Q: The target is an ATP-cone domain-containing protein from an Oscillospiraceae bacterium.

Target sequence: MRIIKRSGQNEKFSLNKLRLSVTYASDRSGKPLNKGDLDVVVSEIMQIIGNRDSIKSVHIKMITAGVLYVLGFREISKQYSDFKV

Starting minibinder: DDEEEQRARLVLRLMKRAERRIKRYHKKADKVREKINKLEKKEDKDEEEEEEIEELEEEIKRLYRKNSPYIRFYVFFLLYKENFIFLAFLYKNQ

Predicted starting complex, target first:
């Protein structure tokens, strides 16, 4: 699967990069996720992304923030998402 | 328009229902999470303890799978309301 960035560049999707990005936000939140929670967050994100050839990076970020929020990790979701209107 | 208002009320009711299911799920997952955290803190685990961790991780996954449609619904609706979530989920039509 390919990620289409805002610049129009694309890059190969990396599950490890997704995990690291969530972990980084988690560490900034003051209440970090354990391994099991991280696994579930990533699993739900992957289920929402589904089977597709490509996805925009903006959409991955929105989905990630939404999953974190709904699963009760609201501060982590806030740290992950700096996106403002 | 009465139709638009009726749809908004239905969606709000469905979101509240999903929130209740997700809260109940969080309580169950928290209990499992506590057990995993306690076991993972041990430096010298035997095979029985490693198997218990694996079972608990499967239980967490089972709990999430049971509630995944509500989680997906709620995420989908929040993101749709904010911006273009419809495009994100329809990206497969490329």
């Amino acid at each position: 699967m390919r990620i289409i960035k805002r610049s129009g560049q694309n890059e190969k999707f990396s599950l490890n990069k997704l995990r690291l990005s969530v972990t980084y936000a988690s560490d900034r939140s003051g209440k970090p996720l354990n391994k099991g929670d991280l696994d579930v967050v990533v699993s739900e994100i992957m289920q929402i992304i589904g089977n597709r050839d490509s996805i925009k990076s903006v959409h991955i970020k929105m989905i990630t923030a939404g999953v974190l929020y709904v699963l009760g990790f609201r501060e982590i979701s806030k740290q992950y998402s700096d996106f403002k209107v | 328009d009465d139709e638009e208002e009726q749809r908004a009320r239905l969606v709000l009711r469905l979101m509240k229902r999903a929130e209740r299911r997700i809260k109940r799920y969080h309580k169950k997952a928290d209990k499992v999470r506590e057990k995993i955290n306690k076991l993972e803190k041990k430096e010298d685990k035997d095979e029985e303890e490693e198997e218990e961790i694996e079972e608990l991780e499967e239980e967490i996954k089972r709990l999430y799978r049971k509630n995944s449609p509500y989680i997906r619904f709620y995420v989908f609706f929040l993101l749709y309301k904010e911006n273009f979530i419809f495009l994100a989920f329809l990206y497969k039509n490329q």

A: All structures and outcomes here come from structure prediction, with no binding measured.

Q: What do the binder mutations R33→H and E57→D do together?

A: This candidate scores below the starting design. R33, in the first helix, forms a salt bridge with target D37, while E57, in the second, grazes target K35. Shorter, mostly neutral histidine probably cannot keep that bridge, but the candidate has no reliable pose and neither mutation is isolated.

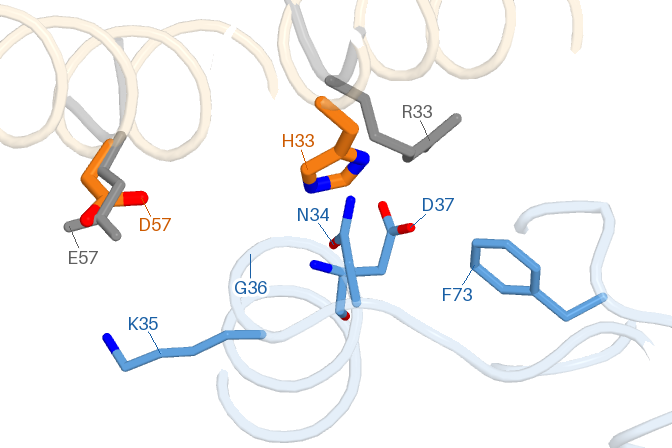
R33→H and E57→D laid onto the earlier pose near target K35 and D37, with old side chains gray, new ones orange and target residues blue. Throughout, dashed lines are the polar contacts of just the one model drawn; the text follows the consensus of the predictions, so the two can differ.

Q: And S68→D with L79→Y, in the second helix?

A: Predicted affinity is lower than at the start. S68 skims target E44, and L79 rests against target M62 and I63. Aspartate might repel E44, or tyrosine might crowd that hydrophobic patch, though the new placement is too uncertain to tell.

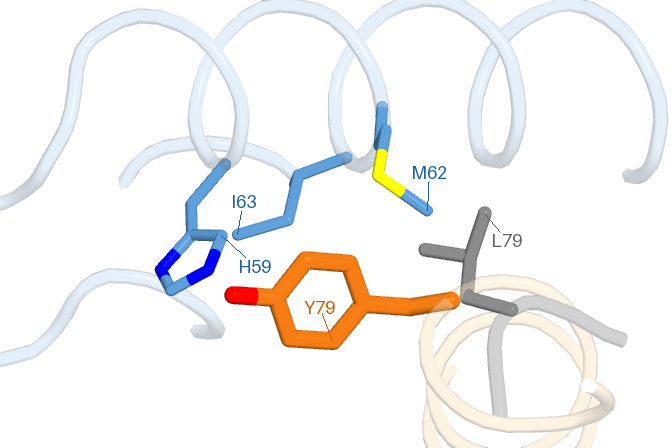
L79→Y with target H59, M62 and I63.

Q: What about H26→R, in the first helix?

A: It is predicted to boost binding greatly, and becomes the current lead. Histidine hydrogen-bonds to the backbone of target L71, whereas arginine bonds to that of V70; both touch G72. A long hydrogen-bond donor plausibly suits the exposed carbonyls where this target helix ends. Binder I36 and F86 also pick up contacts with target N34 and M62.

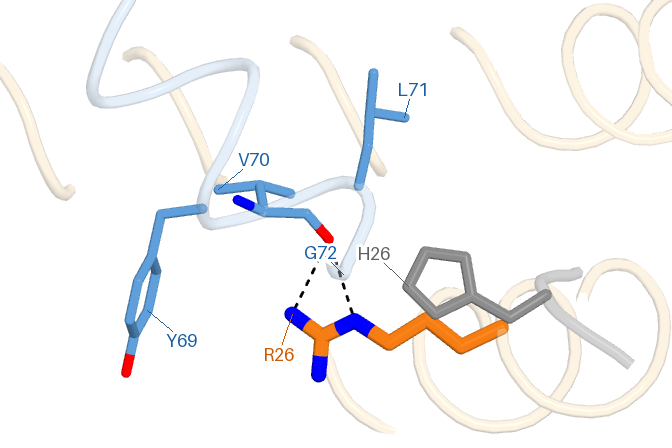
H26→R with target V70, L71 and G72.

Q: How do E82→Q and A88→P fare?

A: The pair scores above the current lead and replaces it. E82, in the second helix, has no lasting target contact, but glutamine lies against target F83 and K84 and hydrogen-bonds to the K84 backbone. Its amide can donate a hydrogen bond, which glutamate cannot. Loop position 88 makes no stable contact either way, yet proline could stiffen the loop, so the credit cannot be divided.

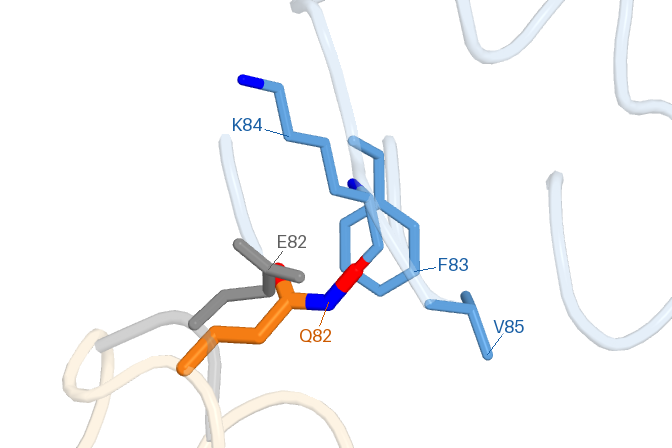
E82→Q with target F83, K84 and V85.

Q: What happens with I85→W and F89→N in that loop?

A: Predicted affinity is about the same, so the current lead stays. I85 touches target I63, and F89 covers target R52, I55 and I63; neither replacement holds a contact. Those losses would suggest a penalty, so the contacts don't explain the result.

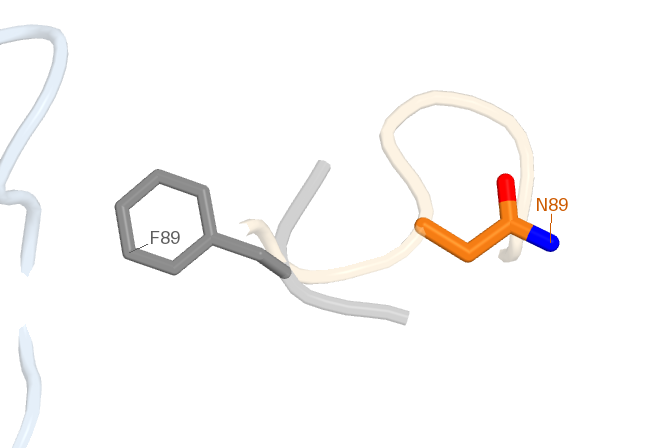
F89→N, with the old binder laid onto the new pose and no target residue near enough to draw.

Q: And V75→I, in the second helix?

A: It scores level with the current lead and is not kept. Valine nestles among target I48, G66, V67 and V70. Isoleucine gives up G66 and reaches E44, which binder I71 stops touching. The extra carbon seems only to redistribute the packing.

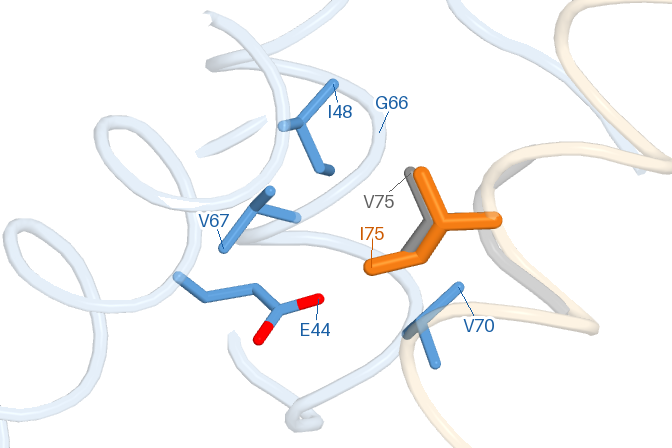
V75→I with target E44, I48, G66, V67 and V70.

Q: What does E57→R with F89→L do?

A: Predicted affinity is far lower than the current lead's. E57 now sits against target K35 and G36, which arginine only brushes, perhaps repelled by the lysine. Leucine keeps just a faint touch on target R52. Binder I60 and K61 also lose target D37 and D39. This candidate alone cannot separate the two mutations.

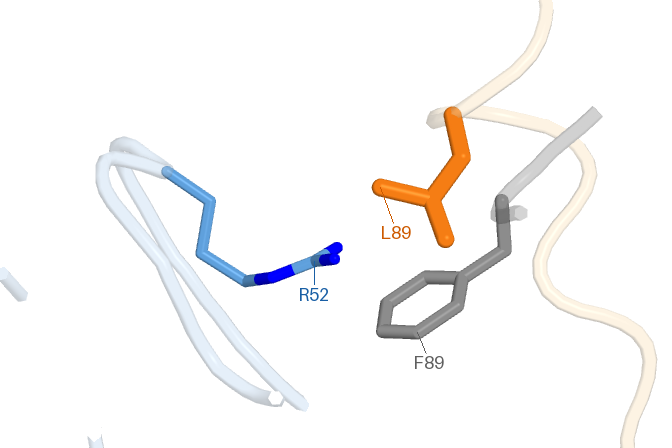
F89→L near target R52, with the old binder laid onto the new pose.

Q: How about E40→R with F76→P?

A: They are predicted to diminish binding sharply. In the first helix, E40 grazes target N34, and arginine grazes both N34 and K35. In the second, F76 leans on target I48, a contact proline loses, and binder Q82 lets go of target F83 and K84. Proline disrupts helices, making it the likelier cause, though that is not isolated.

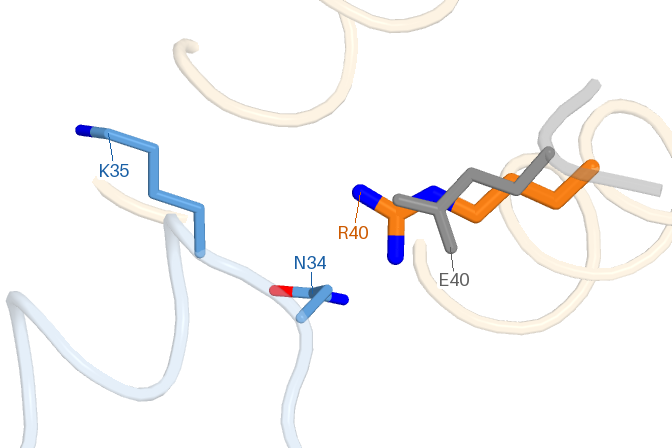
E40→R with target N34 and K35.

Q: And N93→Q, near the binder's C-terminus?

A: Predicted affinity is essentially unchanged, and the current lead stands. Both amides touch target I48 and hydrogen-bond to its backbone, so the loop apparently absorbs the extra length.

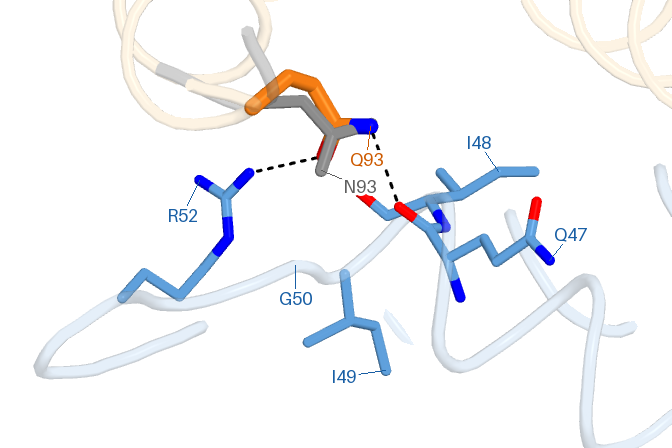
N93→Q with target Q47, I48 and R52.

Q: What about V75→T?

A: This candidate scores above the current lead and takes its place. Threonine keeps valine's contacts with target I48 and V67 but drops G66 and V70, while binder R26 regains a touch on target G72. It has valine's branched shape with a hydroxyl replacing one methyl. No hydrogen bond from it to the target appears, so the contacts leave the gain unexplained.

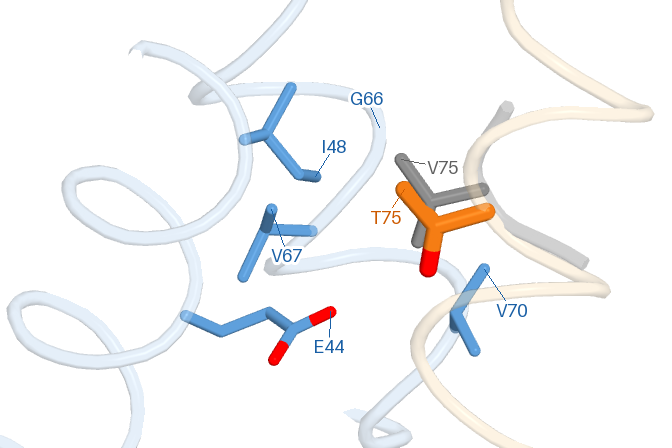
V75→T with target I48, G66, V67 and V70.

Q: What does F89→L do alone?

A: It scores about even with the current lead, which stays. Phenylalanine's packing on target R52, I55 and I63 and its backbone hydrogen bond to R52 shrink to a glancing touch on R52. The ring looks dispensable, which points to E57→R as the cause of the earlier drop, although the lead has since changed.

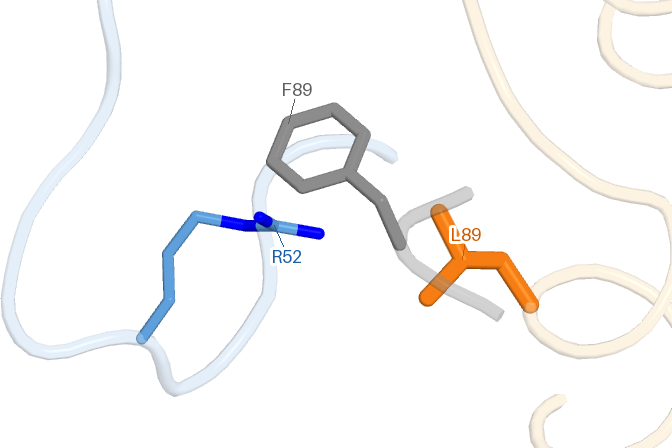
F89→L beside target R52, with the old binder laid onto the new pose.

Q: And T75→I with Q82→R?

A: Predicted affinity is lower. Isoleucine adds target E44 and V70 to threonine's contacts, while binder I71 again loses E44. Arginine preserves glutamine's contacts with target F83 and K84, though it brings positive charge near that lysine. Since isoleucine matched valine and threonine beat it, position 75 may account for the drop, but Q82→R could contribute.

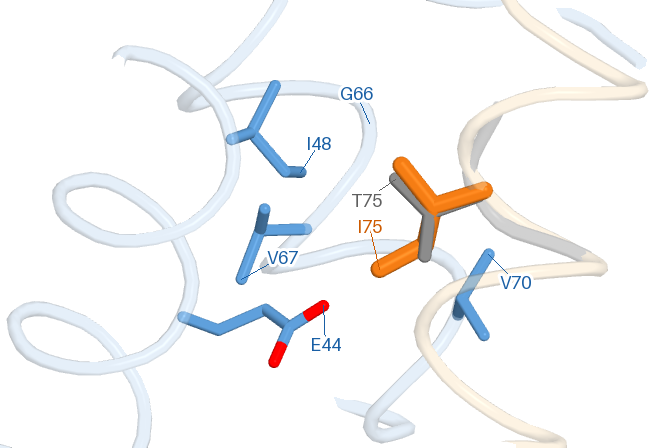
T75→I with target E44, I48, V67 and V70.

Q: How does I22→G with Y74→F fare?

A: It scores far below the current lead, with no dependable pose. I22 and Y74, one from each helix, both press on target V70. Glycine removes a hydrophobic side chain and tends to loosen helices, whereas phenylalanine removes only a hydroxyl. I22→G is therefore the stronger suspect, though neither appears alone.

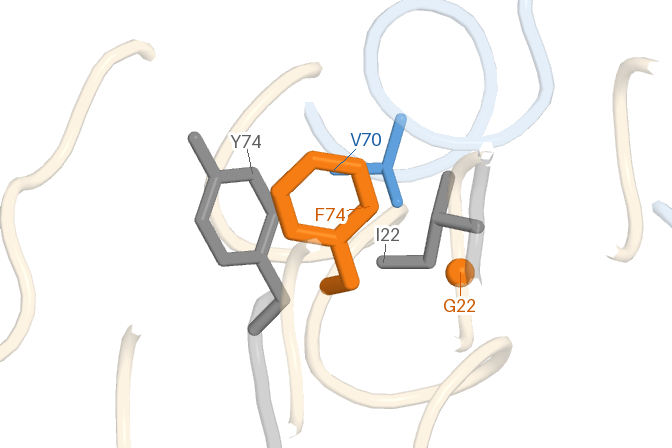
Y74→F and I22→G laid onto the earlier pose, with target V70.

Q: What about K61→H, in the second helix?

A: It is predicted to diminish binding. Lysine's salt bridge with target D39 becomes a hydrogen bond, and binder E57 and I60 lose target K35 and D37. This acidic spot seems to prefer a long, fully charged partner.

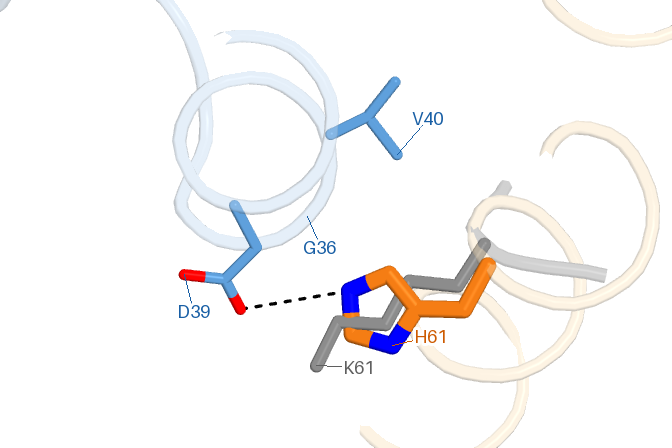
K61→H with target G36, D39 and V40.

Q: And I85→V, in the loop?

A: Predicted affinity holds steady, and the mutation is not kept. In the current lead I85 no longer has a consistent target contact, nor does valine, so trimming it probably matters little.

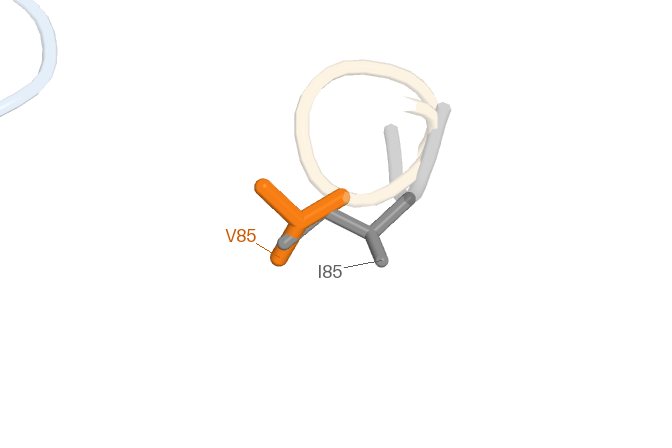
I85→V, with no target residue near enough to draw.

Q: What does R72→S do in the second helix?

A: It scores on a par with the current lead, which remains. Arginine lies along target E44 and Q47, forming a salt bridge with E44. Serine instead hydrogen-bonds to E44 through both side chain and backbone, which may compensate.

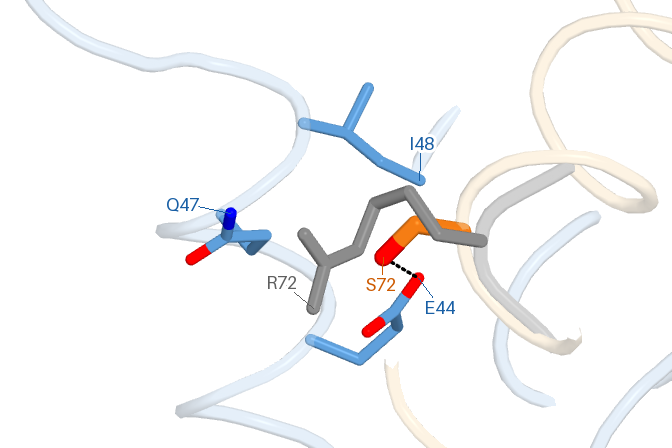
R72→S with target E44, Q47 and I48.

Q: How about Y25→W, in the first helix?

A: Predicted affinity is much lower. Both rings rest on target L71, but with tryptophan, binder I22 loses target V70. The larger ring may push its neighbour away from this hydrophobic patch.

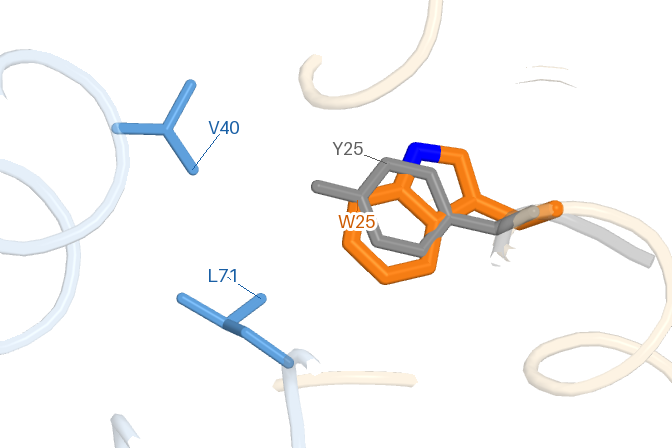
Y25→W with target V40 and L71.

Q: And Y25→W together with E57→N?

A: This candidate scores below the current lead, though by less than Y25→W alone. Tryptophan still sits on target L71. Asparagine keeps glutamate's contacts with target K35 and G36 and adds hydrogen bonds to their backbone, while binder I60 and K61 gain contact with G36. E57→N thus appears to offset part of the penalty, but its effect alongside Y25 is unknown.

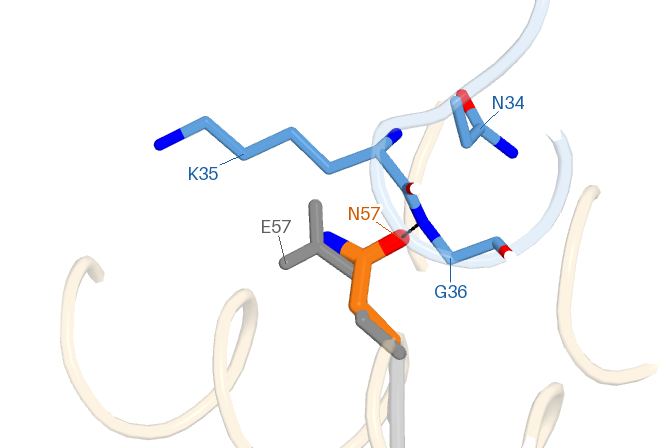
E57→N with target N34, K35 and G36.

Q: Which design comes out best overall?

A: The one carrying H26→R, E82→Q, A88→P and V75→T. It scores far above the start and has a confidently predicted interface.

Final sequence: DDEEEQRARLVLRLMKRAERRIKRYRKKADKVREKINKLEKKEDKDEEEEEEIEELEEEIKRLYRKNSPYIRFYTFFLLYKQNFIFLPFLYKNQ

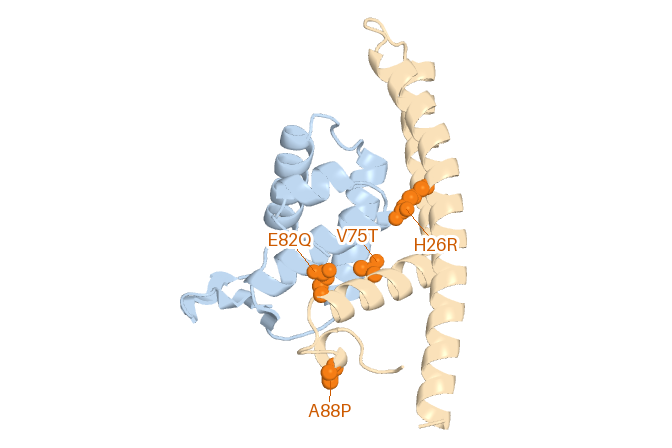
The final complex, with the target pale blue, the binder pale orange and side chains that differ from the start as orange spheres.

Q: What does this target want from a binder?

A: Around target V70 and L71, the predictions favor hydrophobic packing from binder I22, Y25 and Y74, with arginine at 26 bonding to the target backbone. Against target I48 and V67, they favor threonine at 75 over valine, with F76 alongside and L79 on target I63. Binder Q82, adopted together with P88, engages target F83 and K84.

For the target's acidic residues, they favor lysine at binder 61 facing D39 and probably arginine at 33 facing D37, while either arginine or serine at 72 serves E44. Binder loop positions 85, 89 and 93 tolerate the replacements tried.

They disfavor tryptophan at binder 25 and histidine at 61. Less certainly, since these come only in pairs, they argue against arginine at 57 beside target K35, and against glycine at 22 or proline at 76 within the binder's helices.